The target was the iron-sulfur cluster assembly protein CyaY from Azotobacter vinelandii.

Target sequence: MSLTEARFHELIDDLQQNVEDVFEDSDLDVDLENSAGVLSVRFENGSQLILSRQEPLRQLWLAARSGGFHFDYDEAGGRWICDASGDSLGELLARVTLEQIGEELEFPEL

Starting antibody Fv, with heavy (HC) and light (LC) chains each numbered sequentially: VH: QVTLVESGGGVVQPGRSLRLSCAFSGFSLSTYTVGVGWIRQAPGKGLEWVAHIYFRDDKYYNPALKSRFTISRDNSKNTLYLQMNSLRAEDTAVYFCARIEWQNDLLFDYWGQGTTVTVSS VL: DIQMTQSPSFLSASVGDRVSITCKASQDIKQYVAWYQQKPGKAPKLLIYYASFLQSGVPDRFSGSGSGTDFTLTISSLQPEDFATYYCQQYYSTPWTFGQGTKLEIK

This is the structural model for those sequences.
Amino acid sequence: MSLTEARFHELIDDLQQNVEDVFEDSDLDVDLENSAGVLSVRFENGSQLILSRQEPLRQLWLAARSGGFHFDYDEAGGRWICDASGDSLGELLARVTLEQIGEELEFPEL
Amino acid sequence: QVTLVESGGGVVQPGRSLRLSCAFSGFSLSTYTVGVGWIRQAPGKGLEWVAHIYFRDDKYYNPALKSRFTISRDNSKNTLYLQMNSLRAEDTAVYFCARIEWQNDLLFDYWGQGTTVTVSS
Amino acid sequence: DIQMTQSPSFLSASVGDRVSITCKASQDIKQYVAWYQQKPGKAPKLLIYYASFLQSGVPDRFSGSGSGTDFTLTISSLQPEDFATYYCQQYYSTPWTFGQGTKLEIK
Repeated sequence: MSLTEARFHELIDDLQQNVEDVFEDSDLDVDLENSAGVLSVRFENGSQLILSRQEPLRQLWLAARSGGFHFDYDEAGGRWICDASGDSLGELLARVTLEQIGEELEFPEL
Repeated sequence: QVTLVESGGGVVQPGRSLRLSCAFSGFSLSTYTVGVGWIRQAPGKGLEWVAHIYFRDDKYYNPALKSRFTISRDNSKNTLYLQMNSLRAEDTAVYFCARIEWQNDLLFDYWGQGTTVTVSS
Repeated sequence: DIQMTQSPSFLSASVGDRVSITCKASQDIKQYVAWYQQKPGKAPKLLIYYASFLQSGVPDRFSGSGSGTDFTLTISSLQPEDFATYYCQQYYSTPWTFGQGTKLEIK
């Protein structure tokens, strides 16, 4: 059974808040913007991460330097899983942040 | 409105060089979520990816062409270039300029009309 | 490199028909396939991405399906303007590669 629309949006809102919290709690100088359900993380070097929601597919999409990534929610594990690689969202965010700005951050299970 | 217009095609002899240009408008490579690239189509044949710029200035090449072709851009003119060296008969094709955008999963969503390169002695 | 093999190479059908074009990848590419339409003398037009996601402005008679290695583009009710060559493309890994094309003629 796929996620309900309401449940899907709650899960995305929660993950976006968790991502914002990681960056706000870091010593990194980043510009966070959440507008119309899309979270943009802009780094000091001008590069970005974009986290958006694709409601018809019940997916989170991440746009990063290395590509576009698509995540399904794993209800049993309580986290978002990349459909291509099987990486969690937290693992992939850590990897792309390291790739884009050279900083090691840890993300919760997302 | 997004537009892309290619130019610089023509007839050249094998071994010569040619530079293609693509003037674009309605978007900017200053954002990291947009890219632009080149796809070619030999007469009567299918499509072949040549190269693209994404993430402002990261460059990606078809390995078969990388030794002879160089992609570049001029942000002040909203122009993409393809420098083609040591041209061969098999490089004869229509060369299309196309945009990459994150909302379309980084695929080529807008294309120019193409410019024709003919390499013949 | 990942090869994309389309079938049929040539298809003839009547207006109103339901037609399907298939594309087979040489390895598992998940859902990272796109479909393009190219009319004679024109640039390609993106129809479908991520196997089944319809590009904005594309009529809903076009649909895509499949995952892994086998993918299908379906036109549910063929229109005269659908005469074109259709290409699949994988974007799972570089170099990005296209199928050889399927030429669709309208009877």

All structures and all effects of mutation were inferred from computational predictions, not measured.

## Trial 1: LC Gln31 to Asp

Predicted affinity after mutating LC Gln31 to Asp stood about level with that of the starting design. Neither version could be placed reliably on the target, so no contacts explained the result. Gln was kept.

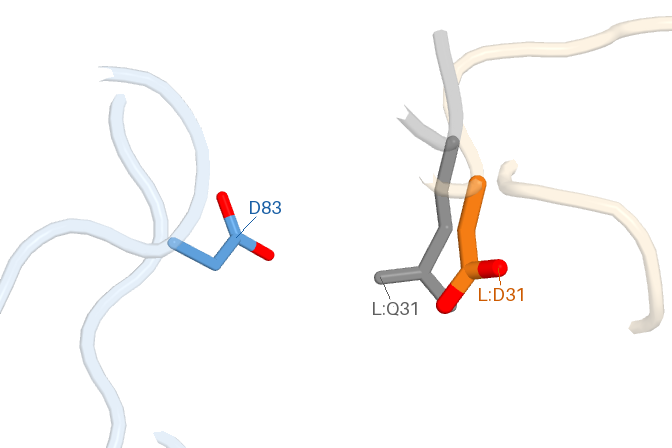
LC Gln31 to Asp, with the old side chain in gray, the new one in orange and target Asp83 in blue. Here and below, any dashes link polar atoms that lie close in one sampled model; the text follows the consensus of the predictions, so the two can differ.

## Trial 2: HC Tyr54 to Asp

In the HC Tyr54 to Asp variant, the modelled interaction was weakened. An aromatic ring in CDR-H2 gave way to a small acid, but with both poses uncertain, the cause was unclear. Tyr stayed.

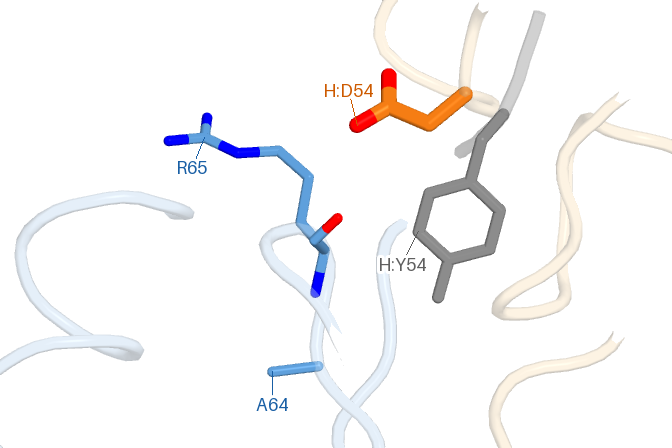
HC Tyr54 to Asp, with target Ala64 and Arg65.

## Trial 3: HC Thr33 to Leu

As a result of mutating HC Thr33 to Leu, predicted affinity was essentially neither gained nor lost. The larger, more hydrophobic side chain in CDR-H1 left the binding mode unresolved and was not adopted.

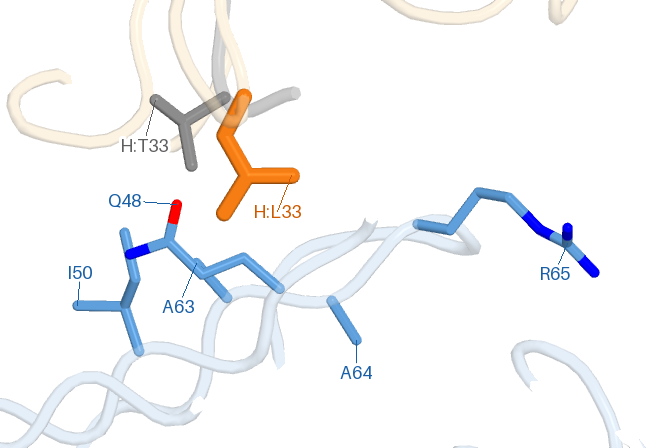
HC Thr33 to Leu, with target Gln48, Ile50 and Ala63 through Arg65.

## Trial 4: LC Gln31 to Arg

Computed affinity after mutating LC Gln31 to Arg stood above that of the starting design. The complex now had a well-defined pose, with this CDR-L1 residue resting against target Leu57. Arginine's long aliphatic stem may have reached a hydrophobic surface that the shorter Gln and Asp served poorly. This became the best design so far.

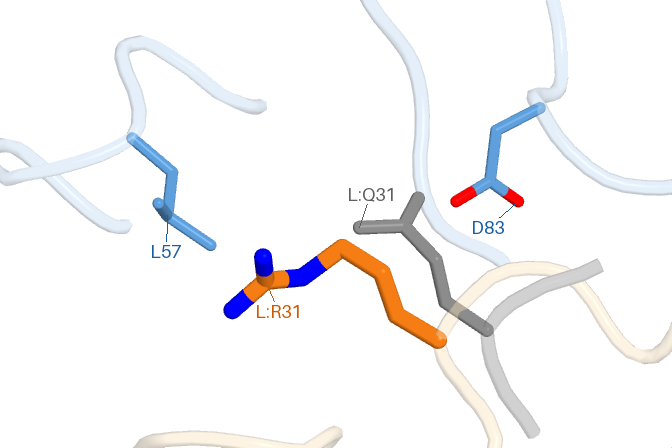
LC Gln31 to Arg, with target Leu57 and Asp83.

## Trial 5: LC Tyr32 to Trp

In the LC Tyr32 to Trp variant, the predicted interaction was greatly weakened. This CDR-L1 tyrosine had hydrogen-bonded to target His70 and Asp83 while lying against both and Ala84. With Trp, no reliable pose remained, probably because the bulkier indole could not reproduce the phenol's fit and bonding. Tyr was retained.

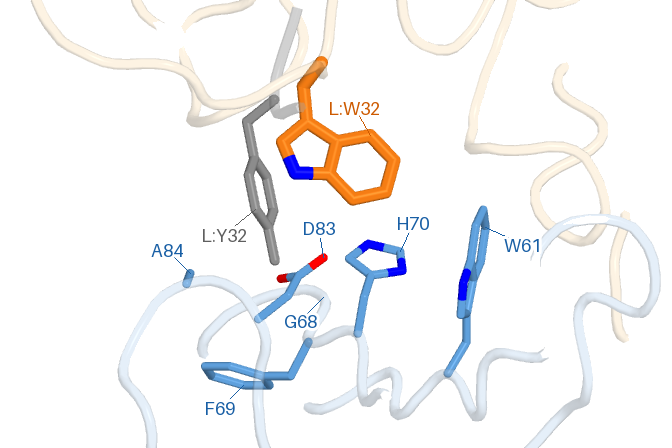
LC Tyr32 to Trp, with target residues including His70, Asp83 and Ala84.

## Trial 6: HC Trp102 to Thr

When HC Trp102 was mutated to Thr, much predicted affinity was lost. The CDR-H3 indole had covered target Val38 and Ile50, two hydrophobic strand residues. Threonine was presumably too small to replace it, and the binder's placement became uncertain. Trp stayed.

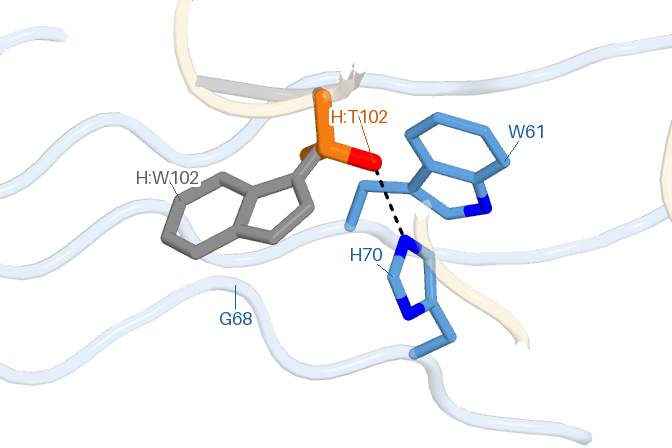
HC Trp102 to Thr, with the old binder overlaid on the new pose beside target Trp61, Gly68 and His70.

## Trial 7: HC Tyr32 to Ser

Expected affinity after mutating HC Tyr32 to Ser stood far above that of the best design so far. Serine preserved this CDR-H1 position's contact with target Ser47 and added a hydrogen bond to the backbone of target Gln48, suggesting that a small residue let the loop settle against the strand.

Elsewhere, HC Tyr54 gained a hydrogen bond to the target's Ala64 backbone and contact with its Arg65. HC Asp58 lost its packing against that arginine, as did LC Lys30 and LC Tyr92 against target Ala84. The mutation was carried forward.

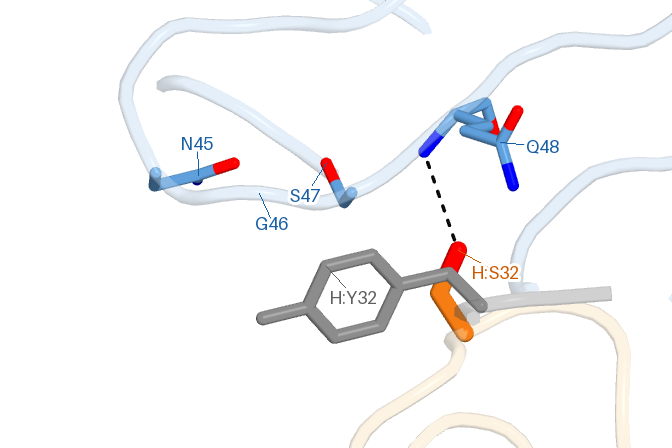
HC Tyr32 to Ser, with target Asn45, Gly46, Ser47 and Gln48.

## Trial 8: HC Asp105 to Ser

In the HC Asp105 to Ser variant, the computed interaction was much weaker. The CDR-H3 aspartate had nestled against target Trp61 and His70 and hydrogen-bonded to the histidine. Serine, shorter and uncharged, may have been unable to maintain that bond. It gave no dependable pose and was discarded.

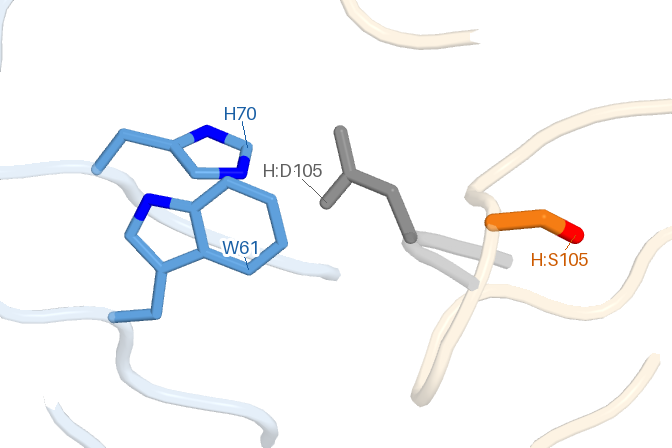
HC Asp105 to Ser, with target Trp61 and His70.

## Trial 9: HC Asp105 to Asn and HC Leu106 to Trp

As a result of mutating HC Asp105 to Asn and HC Leu106 to Trp, predicted affinity fell sharply. The aspartate had engaged target Trp61 and His70, and the leucine target Gly67, but the variant could not be positioned with confidence. The lost charge, the added bulk or both could have been responsible. Neither mutation was kept.

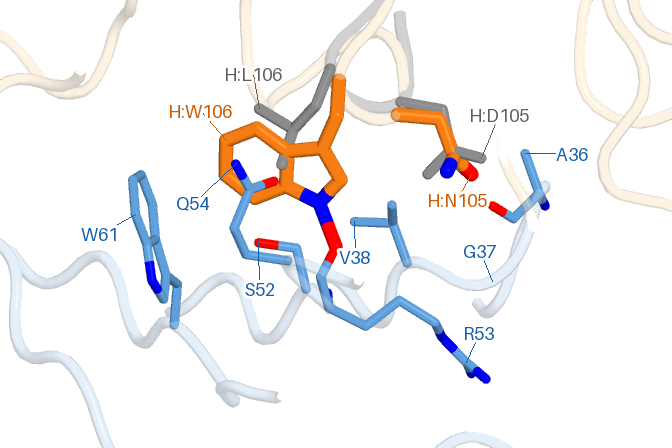
HC Asp105 to Asn and HC Leu106 to Trp, with the old binder overlaid on the new pose beside target residues including Val38, Gln54 and Trp61.

## Trial 10: LC Lys30 to Gln

Modelled affinity after mutating LC Lys30 to Gln stood far below that of the best design so far. This CDR-L1 lysine had only grazed target Asp83, yet its replacement left the pose unresolved. So slight a contact did not explain the loss, although longer-range attraction between the opposite charges might have. Lys was retained.

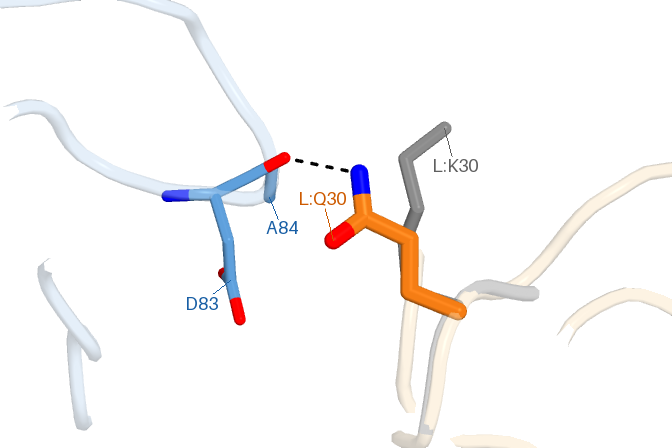
LC Lys30 to Gln, with target Asp83 and Ala84.

## Trial 11: HC Leu106 to Gln and LC Tyr32 to Arg

In the variant combining HC Leu106 to Gln with LC Tyr32 to Arg, the predicted interaction was severely weakened. Glutamine put a polar group where leucine had met target Gly67, while arginine replaced the phenol that had bonded to target His70 and Asp83. No trustworthy pose emerged, and the two effects could not be separated. Both mutations were dropped.

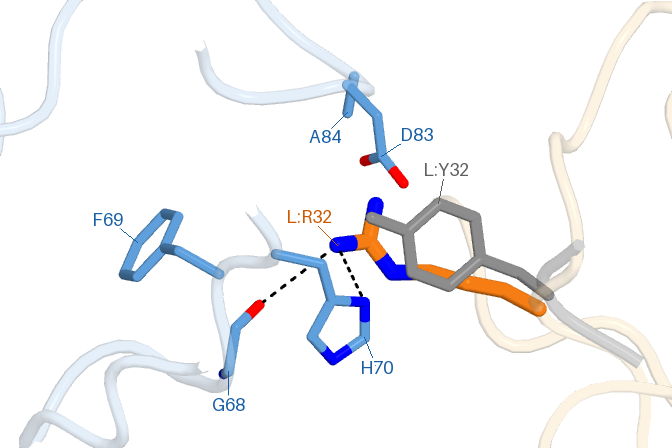
LC Tyr32 to Arg, with target Gly68 through His70, Asp83 and Ala84.

## Trial 12: LC Lys30 to Glu

Mutating LC Lys30 to Glu cost a great deal of computed affinity. Lysine's glancing contact with target Asp83 again gave way to an uncertain pose. Glutamate might have repelled that aspartate, but since neutral Gln had also fared badly, loss of the positive charge was the simpler inference. Lys stayed.

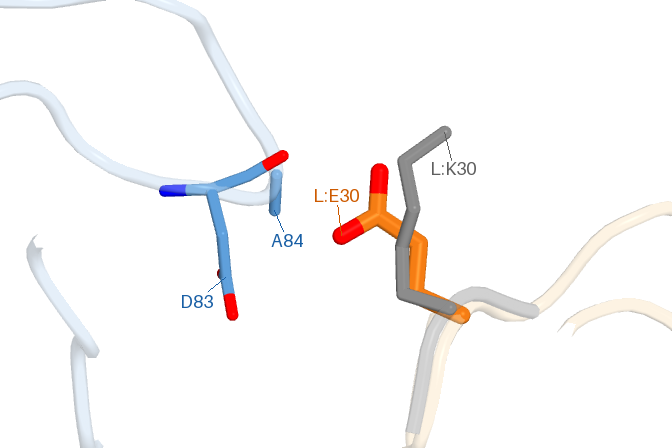
LC Lys30 to Glu, with target Asp83 and Ala84.

## Trial 13: HC Arg56 to Asp and HC Leu106 to Tyr

Predicted affinity after mutating HC Arg56 to Asp and HC Leu106 to Tyr stood above that of the best design so far. In CDR-H2, arginine's hydrogen bond to the target's Asn45 backbone was exchanged for a salt bridge from aspartate to target Arg65. In CDR-H3, where leucine had met only target Gly67, tyrosine lay across Ala63, Gly67 and Gly68 and hydrogen-bonded to the Ala64 backbone. These small target residues plausibly offered a shallow surface suited to a flat ring.

HC Thr31 also gained packing against target Gln48 and hydrogen bonds to it and the Gly46 backbone. HC Tyr54 lost its bond to target Ala64, and both it and HC Phe55 lost their packing against target Arg65. Neither mutation could be credited alone, and both were carried forward.

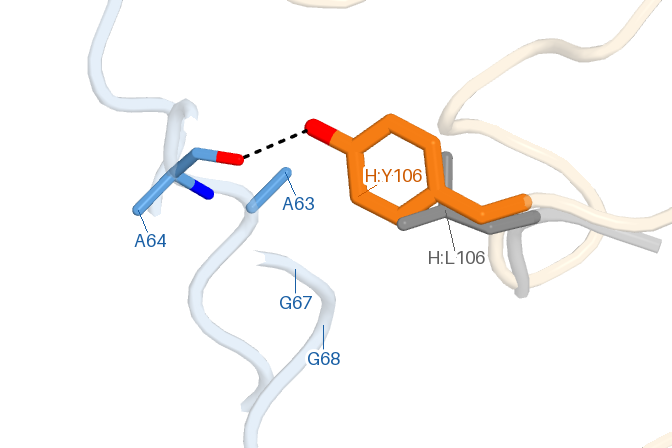
HC Leu106 to Tyr, with target Ala63, Ala64, Gly67 and Gly68.

## Trial 14: HC Trp102 to Ile

In the HC Trp102 to Ile variant, the modelled interaction was greatly weakened. Tryptophan had rested on target Ile50 and Ala63, whereas isoleucine met Gly67 in a shifted pose. HC Gln103 moved against target Ile50, and HC Phe55 and HC Asp56 against target Arg65, but HC Thr31 lost its contacts with target Gly46 and Gln48. Together with the Thr result, this suggested that the site needed the indole's breadth beyond hydrophobicity alone. Trp was retained.

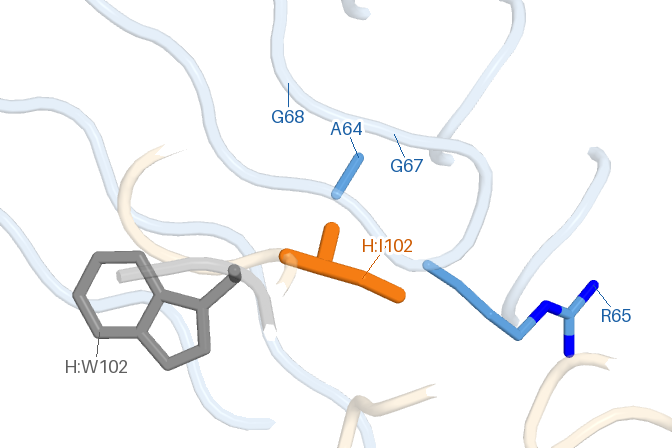
HC Trp102 to Ile, with the old binder overlaid on the new pose beside target Ala64, Arg65, Gly67 and Gly68.

## What the predictions favored

The best design overall came from trial 13 and carried LC Gln31 to Arg, HC Tyr32 to Ser, HC Arg56 to Asp and HC Leu106 to Tyr. Its interface was confidently modelled, and its predicted affinity stood far above that of the starting design.

Final sequence: VH: QVTLVESGGGVVQPGRSLRLSCAFSGFSLSTSTVGVGWIRQAPGKGLEWVAHIYFDDDKYYNPALKSRFTISRDNSKNTLYLQMNSLRAEDTAVYFCARIEWQNDYLFDYWGQGTTVTVSS VL: DIQMTQSPSFLSASVGDRVSITCKASQDIKRYVAWYQQKPGKAPKLLIYYASFLQSGVPDRFSGSGSGTDFTLTISSLQPEDFATYYCQQYYSTPWTFGQGTKLEIK

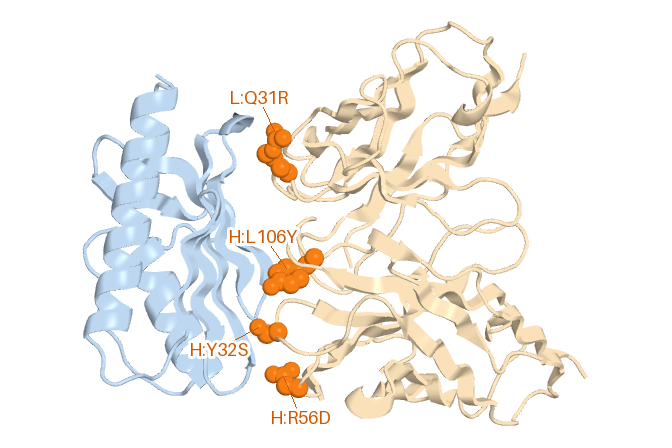
The final complex, with the target in pale blue, the binder in pale orange and the side chains that differ from the start as orange spheres.

The predictions favored aromatic side chains across the target's strands: HC Trp102 on Ile50 and Ala63, and LC Tyr32 on His70 and the nearby loop residue Asp83. LC Tyr49, Tyr50 and Phe53, which were never varied, surrounded target Trp61. Alongside these rings, the preferred residues were a small polar HC Ser32 at the target's Gln48 backbone, an acidic HC Asp105 at its His70, a long LC Arg31 against its Leu57 and a positive LC Lys30 near its Asp83. HC Asp56, opposite target Arg65, and HC Tyr106, over target Gly67 and Gly68, were favored as a pair.

The predictions argued against shrinking HC Trp102, replacing HC Asp105 with Ser, enlarging LC Tyr32 to Trp, and neutralizing or reversing the charge of LC Lys30. Asp in place of HC Tyr54 was also disfavored, though it was tried only before the complex had a reliable pose.